# Editing a nanobody against a Spo0A C-terminal domain-containing protein

The target is the sporulation initiation factor Spo0A C-terminal domain-containing protein from Pumilibacter.

Target sequence: MEKQVTRMTVQRLLISLGVTPKSNGYRYLTSAIMIKLEKRPGDVTMLRLCEQLGAENNATAASVERSMRFAIERAYNLNKLSGINDLFNAYVITKSPTLSDFIMYLVEYLDSFYQFDDLRIV

Starting nanobody, numbered sequentially along the chain: QVQLVESGGGLVQSGDSLRLSCTASGRSVRFFSLGWYRQAPGKRRELVADIDFLGVINYADSVKGRFTISRDNTKDTVYLQMNSLKPEDTAVYYCNARLEPSGLEYWGKGTQVTVSS

Here is the predicted structure of the unmutated complex.
Amino acid sequence: MEKQVTRMTVQRLLISLGVTPKSNGYRYLTSAIMIKLEKRPGDVTMLRLCEQLGAENNATAASVERSMRFAIERAYNLNKLSGINDLFNAYVITKSPTLSDFIMYLVEYLDSFYQFDDLRIV
Amino acid sequence: QVQLVESGGGLVQSGDSLRLSCTASGRSVRFFSLGWYRQAPGKRRELVADIDFLGVINYADSVKGRFTISRDNTKDTVYLQMNSLKPEDTAVYYCNARLEPSGLEYWGKGTQVTVSS
Repeated sequence: MEKQVTRMTVQRLLISLGVTPKSNGYRYLTSAIMIKLEKRPGDVTMLRLCEQLGAENNATAASVERSMRFAIERAYNLNKLSGINDLFNAYVITKSPTLSDFIMYLVEYLDSFYQFDDLRIV
Repeated sequence: QVQLVESGGGLVQSGDSLRLSCTASGRSVRFFSLGWYRQAPGKRRELVADIDFLGVINYADSVKGRFTISRDNTKDTVYLQMNSLKPEDTAVYYCNARLEPSGLEYWGKGTQVTVSS
């Protein structure tokens, strides 16, 4: 049976990695990952992503980016992002990841094991 | 290396309930998909239920509404609550732990469940 990716799926993954649900970064990361999952990444730059989220949330792109980055940095400093290494059984996180790398790791995992968009063509 | 130990099997009557437990040791299984499989004599091993680390649950059609899978990551343990047991539920029940990205997979030795009419 194939598993479906929902917003709840993404939220649970973020919580499991130490991104707290009370932050704007949590909400923005959830949406960013959902956007990346709906289409193959390749023509959605991080700048465009933050601009879209800003427009949808009455915030600047810079504010969106900073909120997401702070959420990631906090999870890293609390030693919670080592969960990515456990998930991949590999030493993937060796230092605080960039926003782009963090999103890429989570999208790659979800896309590999929750592949449910028949229109997703490489 | 992960070792899985099942418990809670036994002989019961039709309509009874049992609760199976499976405890992992060796490393944390917090990020593993955990599941229960069963094998009746002369049949292939079949999925009964699984639960991934994100809480996504799948059940075999034959057990939906009667069986409930759950996990407790603080104890590295997965449970199977089996209600309204039927003779056709008779099988050896195996615990499974799988870490999908790496392909790591572990099996328990199984616990016998026998349901008499």

All structures, and all gains, losses and neutral effects, are computed estimates rather than measurements.

## 1. Position 59

The first variant changes Y to M at position 59 in the binder's CDR2, where the tyrosine makes no stable contact with the target. It should bind about as avidly as its parent, the starting design. The methionine is also uninvolved, which probably explains the tolerance. Y59 stays.

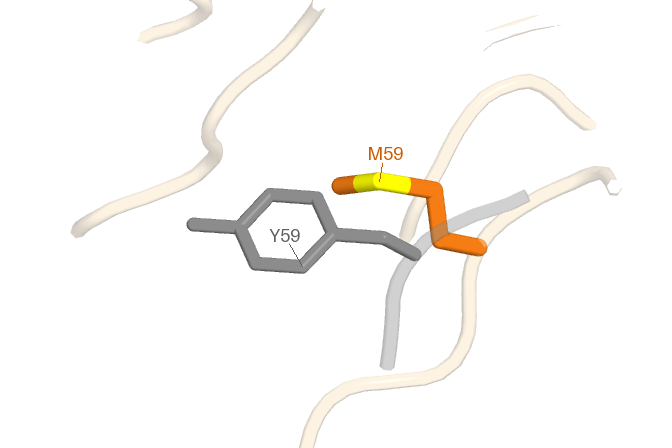
Y to M at position 59, with the old side chain gray and the new one orange; target residues, blue in close-ups, are too distant to appear. Each close-up shows one of several predicted models, with close polar atoms joined by dashes; the description keeps to bonds found in a majority of the models.

## 2. Position 101

The edit is P to Y at position 101 in CDR3, where the proline rests against target F88, Y109 and F113. The computed effect on binding is favorable. The tyrosine keeps this aromatic patch and adds packing and a hydrogen bond with target E108. These gains may outweigh the loss of binder R30's hydrogen bond to the target S16 backbone and of binder L99's contact with target L87. The variant becomes the parent.

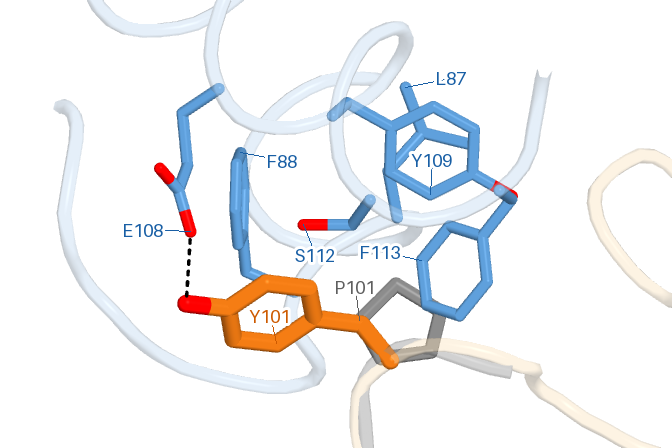
P to Y at position 101, with target F88, E108, Y109 and F113.

## 3. Position 104

The edit is L to K at position 104 in CDR3, whose leucine grazes target N89. Predicted binding is judged worse than the parent's. The lysine is just as marginal, while binder R30 regains its hydrogen bond and binder Y101 reaches target S112. The contacts do not explain the decline, and L104 stays.

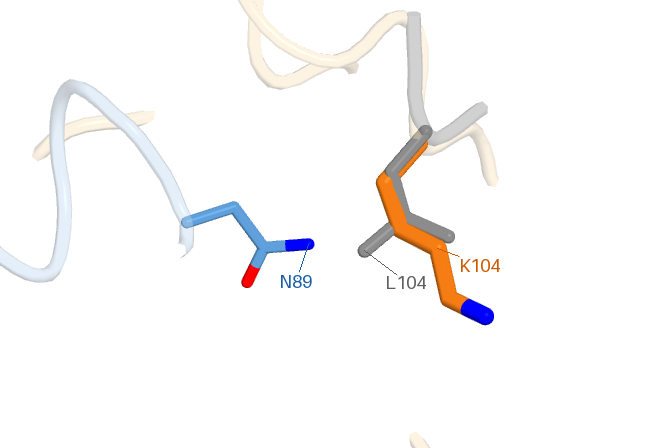
L to K at position 104, with target N89.

## 4. Position 54

The edit is L to I at position 54 in CDR2. The leucine lies against target R12, L13 and Y114, and its backbone hydrogen-bonds to R12. In this variant, modelled binding is weaker than in the parent. The isoleucine touches target T9 and R12 but loses L13, Y114 and the hydrogen bond. Branching closer to the backbone probably spoils the fit, and L54 is kept.

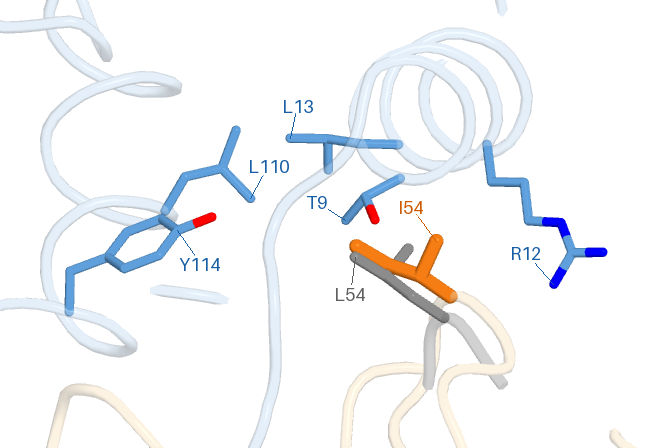
L to I at position 54, with target T9, R12, L13 and Y114.

## 5. Position 101

The edit is Y to F at position 101, where the tyrosine contacts target F88, Y109 and F113 and hydrogen-bonds to E108. In silico, affinity declines relative to the parent. The phenylalanine holds only F88 and F113, although binder R30 recovers its hydrogen bond. A ring here seems to benefit from a hydroxyl anchoring it to target E108. Y101 stays.

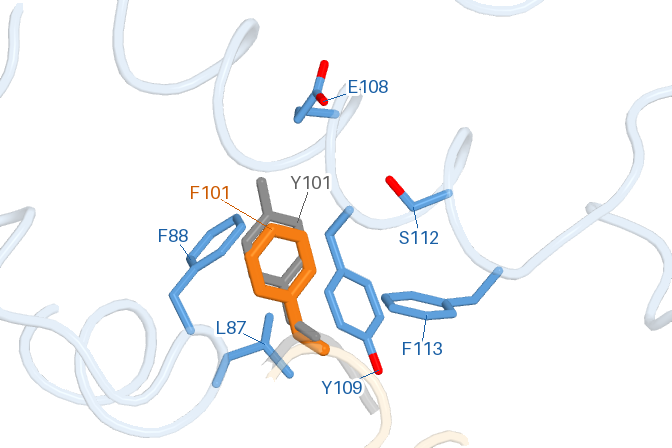
Y to F at position 101, with target F88, E108, Y109 and F113.

## 6. Position 52

The edit is D to W at position 52 in CDR2. The aspartate forms a salt bridge with target K3 and a hydrogen bond with target Y114. With tryptophan swapped in, the nanobody is expected to be a far weaker binder. No reliable complex emerges, plausibly because a bulky, uncharged ring cannot replace those polar interactions. The edit is dropped.

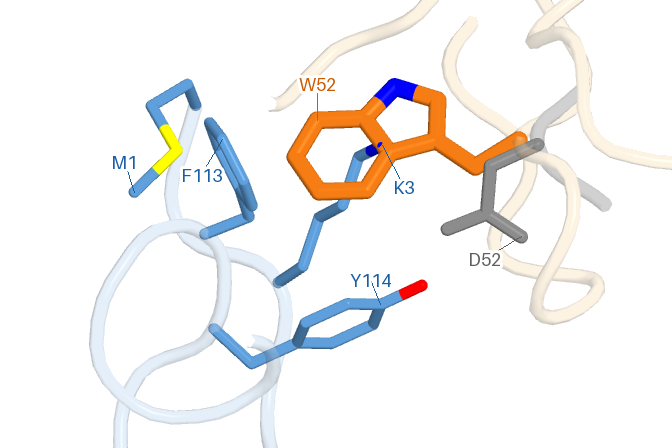
D to W at position 52, overlaid on the parent's pose, with target M1, K3, F113 and Y114.

## 7. Positions 30 and 101

This variant combines R to W at position 30 in CDR1 with Y to D at position 101. The arginine only brushes target S16, while the tyrosine engages the aromatic patch and target E108. The variant should bind far less avidly than the parent. Its placement on the target is uncertain. A carboxylate among aromatic rings and near E108 could be costly, but neither edit is isolated. Both are discarded.

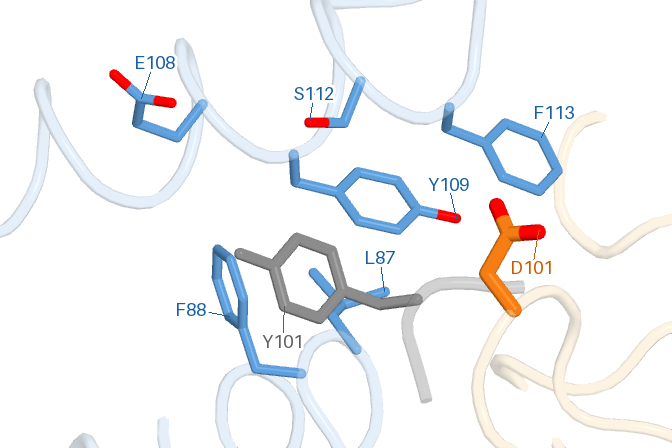
Y to D at position 101, with target F88, E108, Y109 and F113.

## 8. Position 100

The edit is E to W at position 100 in CDR3, where the glutamate lies against target F113. The predicted effect is strongly unfavorable. There is no dependable pose to interpret, though the lost negative charge near target K3 or the added bulk may matter. E100 stays.

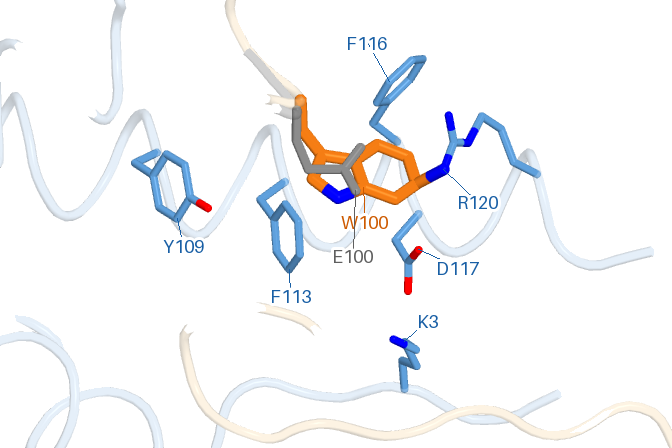
E to W at position 100, with target K3, Y109 and F113.

## 9. Position 30

The edit is R to E at position 30, where the arginine has only a glancing contact with target S16. Computed binding is judged worse than the parent's. The glutamate touches S16 just as lightly, so the contacts offer no explanation, though the charge reversal may contribute. R30 is retained.

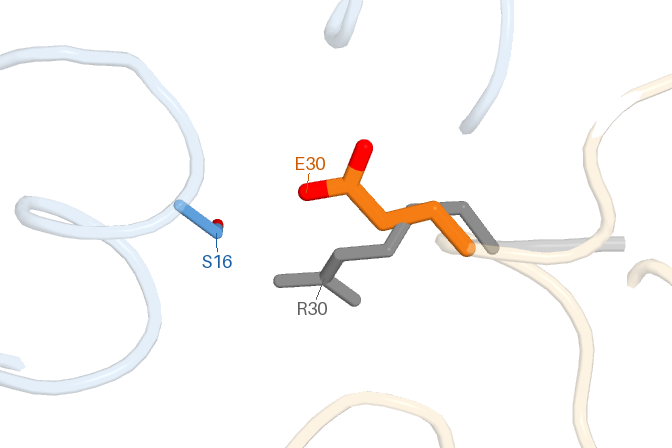
R to E at position 30, with target S16.

## 10. Position 102

The edit is S to V at position 102 in CDR3, whose serine skims target F88 and N89. The variant's predicted hold on the target is weaker than the parent's. The valine settles against N89 and binder R30's hydrogen bond returns, so the contacts leave the loss unexplained. A branched side chain may suit this loop poorly. S102 stays.

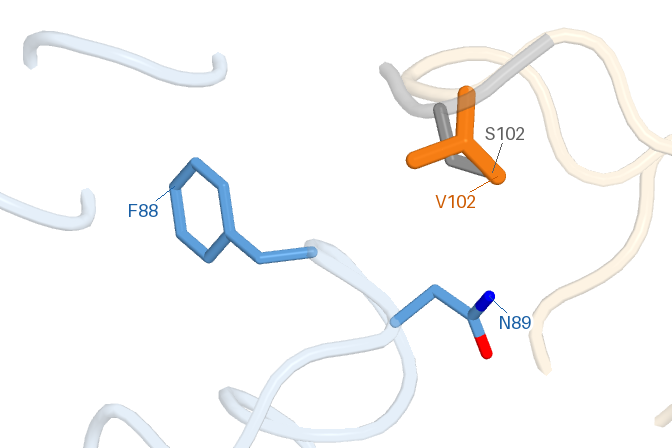
S to V at position 102, with target F88 and N89.

## 11. Positions 31 and 55

This variant pairs F to W at position 31 in CDR1 with G to L at position 55 in CDR2. The phenylalanine sits against target L17, G83, D86 and L87, while the glycine has no lasting contact. In silico, affinity improves over the parent.

The tryptophan keeps those neighbors, reaches target S16 and hydrogen-bonds to target D86, as its ring NH allows. The leucine lies against target R12, and binder V56 gains contact with target Y114. Either edit could be responsible, and both pass into the new parent.

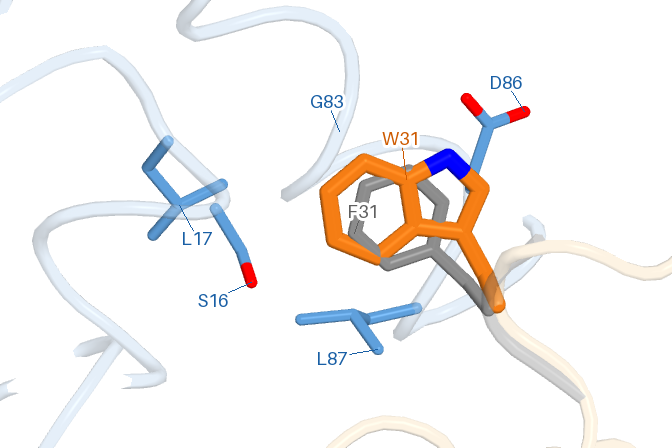
F to W at position 31, with target S16, L17, G83, D86 and L87.

## 12. Positions 31 and 100

The edits are W to Y at position 31 and E to L at position 100. The tryptophan spans target S16, L17, G83, D86 and L87, hydrogen-bonding to D86, and the glutamate touches target F113. With both swaps, the nanobody is predicted to be a much weaker binder.

The tyrosine hydrogen-bonds to the target S16 backbone but loses L17 and the bond to D86. The leucine keeps F113 but carries no charge. Either change may be costly, and neither is kept.

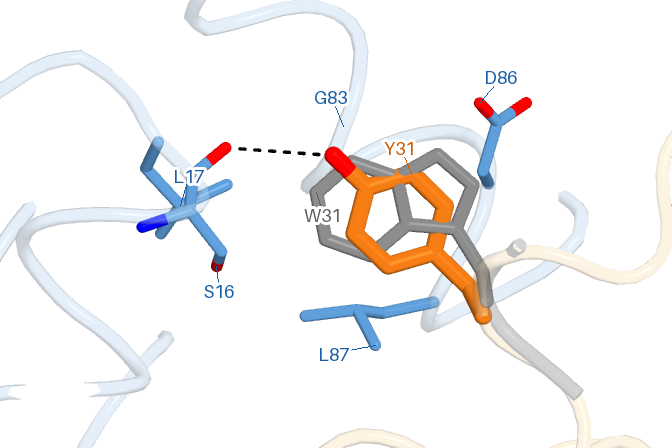
W to Y at position 31, with target S16, L17, G83, D86 and L87.

## 13. Position 101

The edit is Y to I at position 101, replacing the residue that links the target's aromatic patch to E108. The variant should bind less avidly than the parent. The isoleucine retains target F88, Y109 and F113 but loses E108, and its branched bulk apparently offers no compensation. Y101 stays.

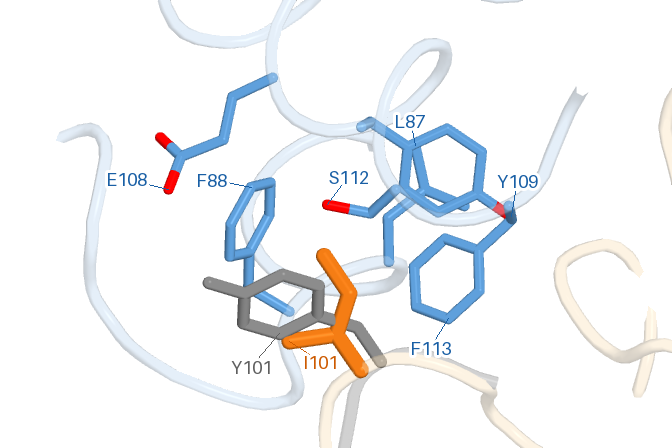
Y to I at position 101, with target F88, E108, Y109 and F113.

## 14. Position 101

The edit is Y to A at position 101, again removing the ring that contacts target F88, E108, Y109 and F113. The computed effect is favorable. The alanine still touches F88, Y109 and F113, and binder L99 regains target L87. The E108 hydrogen bond is therefore dispensable. A small residue may let the loop seat better than proline or bulkier groups do, with tyrosine's hydroxyl only partly repaying its size. This variant becomes the parent.

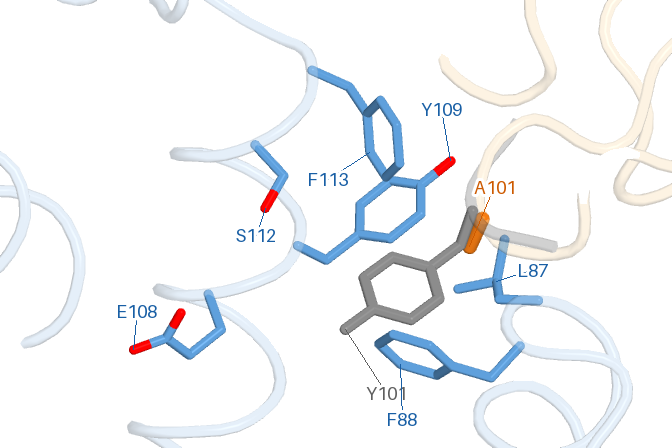
Y to A at position 101, with target L87, F88, Y109 and F113.

## 15. Positions 31 and 58

The edits are W to N at position 31 and N to W at position 58 in CDR2. Binder W31 covers the surface around target L17, D86 and L87, and binder N58 touches target M1. Predicted binding is judged far worse than the parent's. No trustworthy pose results. Losing the large ring at 31 is a plausible cause, but crowding at 58 is also possible. Both edits are dropped.

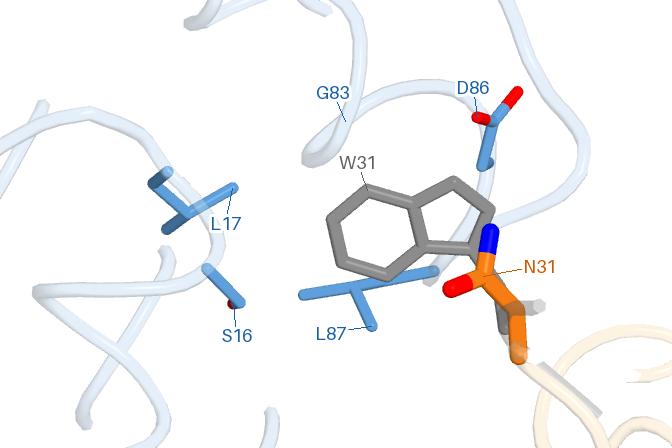
W to N at position 31, with target S16, L17, G83, D86 and L87.

## 16. Positions 31 and 54

Here W to N at position 31 accompanies L to W at position 54. Binder W31 occupies the same surface, while binder L54 contacts target T9, R12, L13 and Y114, with a backbone hydrogen bond to R12. Modelled binding is much weaker than in the parent, and the complex cannot be placed reliably. The recurrence casts suspicion on binder N31 without isolating it, since tryptophan may also overfill the leucine's site. Neither edit is kept.

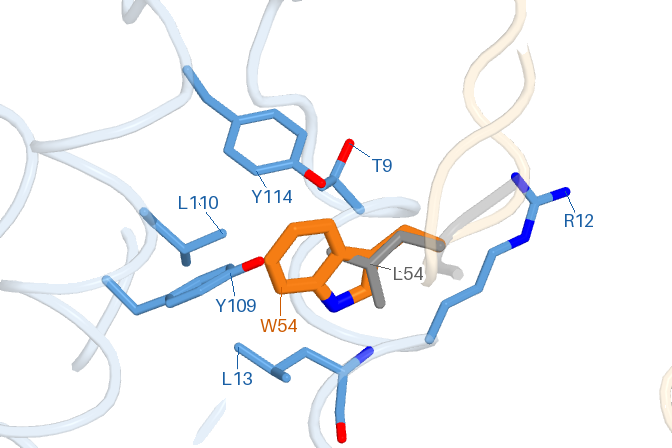
L to W at position 54, overlaid on the parent's pose, with target T9, R12, L13 and Y114.

## 17. Positions 100 and 102

The edits are E to F at position 100 and S to T at position 102. In the current parent, the glutamate touches target F113 and also forms a salt bridge with target K3, while the serine rests on target N89. In silico, affinity falls sharply relative to the parent.

The phenylalanine keeps F113 but loses the salt bridge, and the threonine contacts target F88 and N89. Lost charge at 100 and branching at 102 both fit earlier results, and their effects cannot be separated. The parent is unchanged.

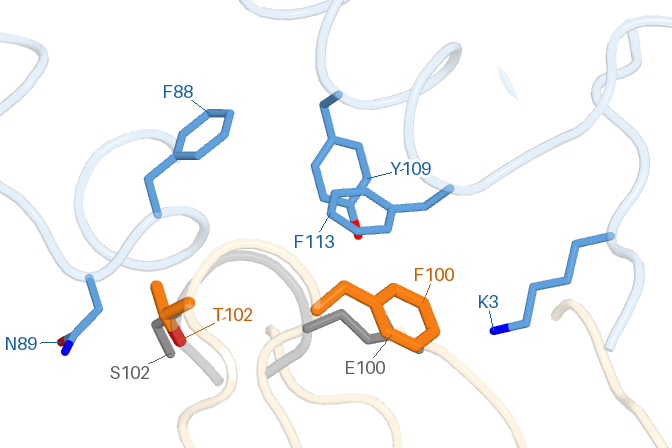
E to F at position 100 and S to T at position 102, with target K3, F88, N89 and F113.

## 18. Position 58

The edit is N to Q at position 58, where the asparagine touches target M1. With glutamine swapped in, the nanobody is expected to be a stronger binder. The new residue contacts target M1 and K3 and hydrogen-bonds to the M1 backbone, probably because the extra methylene brings its amide within reach. The edit is kept.

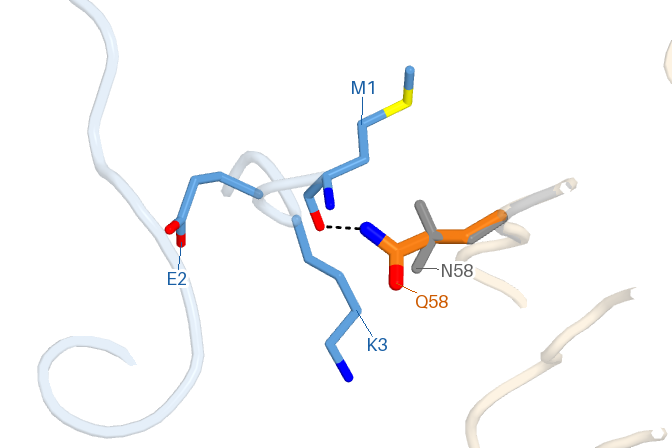
N to Q at position 58, with target M1, E2 and K3.

## Final design and what the predictions favor

The best design is variant 18, which carries W31, L55, Q58 and A101. It is predicted to bind far better than the starting nanobody, with a confidently modelled interface.

Final sequence: QVQLVESGGGLVQSGDSLRLSCTASGRSVRWFSLGWYRQAPGKRRELVADIDFLLVIQYADSVKGRFTISRDNTKDTVYLQMNSLKPEDTAVYYCNARLEASGLEYWGKGTQVTVSS

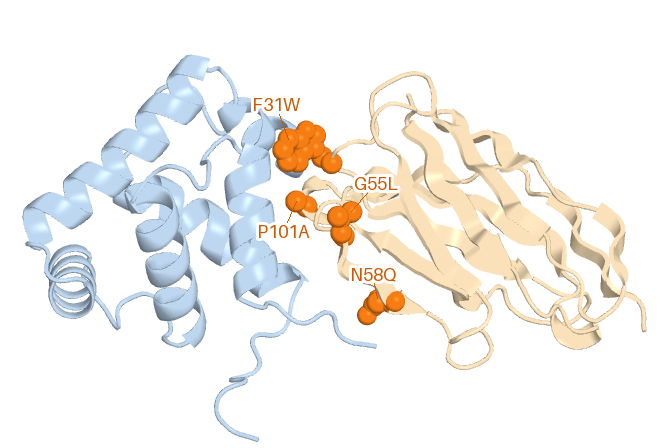
The final complex, with the target pale blue, the binder pale orange and the side chains that differ from the start as orange spheres.

The predictions favor shape-matched hydrophobic contacts on the target's helices. Binder W31 covers target L17 and L87 and hydrogen-bonds to D86, while binder L55, introduced with it, rests on target R12. Position 54 prefers leucine against target L13 and Y114, and position 101 does best with a small alanine against target F88, Y109 and F113. Binder F53 and L99 add packing on target L87, and binder R27 hydrogen-bonds to target N89, though these positions are untested.

Near the target's N-terminus, the predictions favor acidic and polar side chains: binder D52 and E100 pair with target K3, and binder Q58 reaches the M1 backbone. They argue against hydrophobic replacements for those acids, early branching at 54 or 102, phenylalanine or isoleucine at 101, glutamate at 30 and lysine at 104. Smaller polar residues at 31 also fare badly, although only in combination with other edits.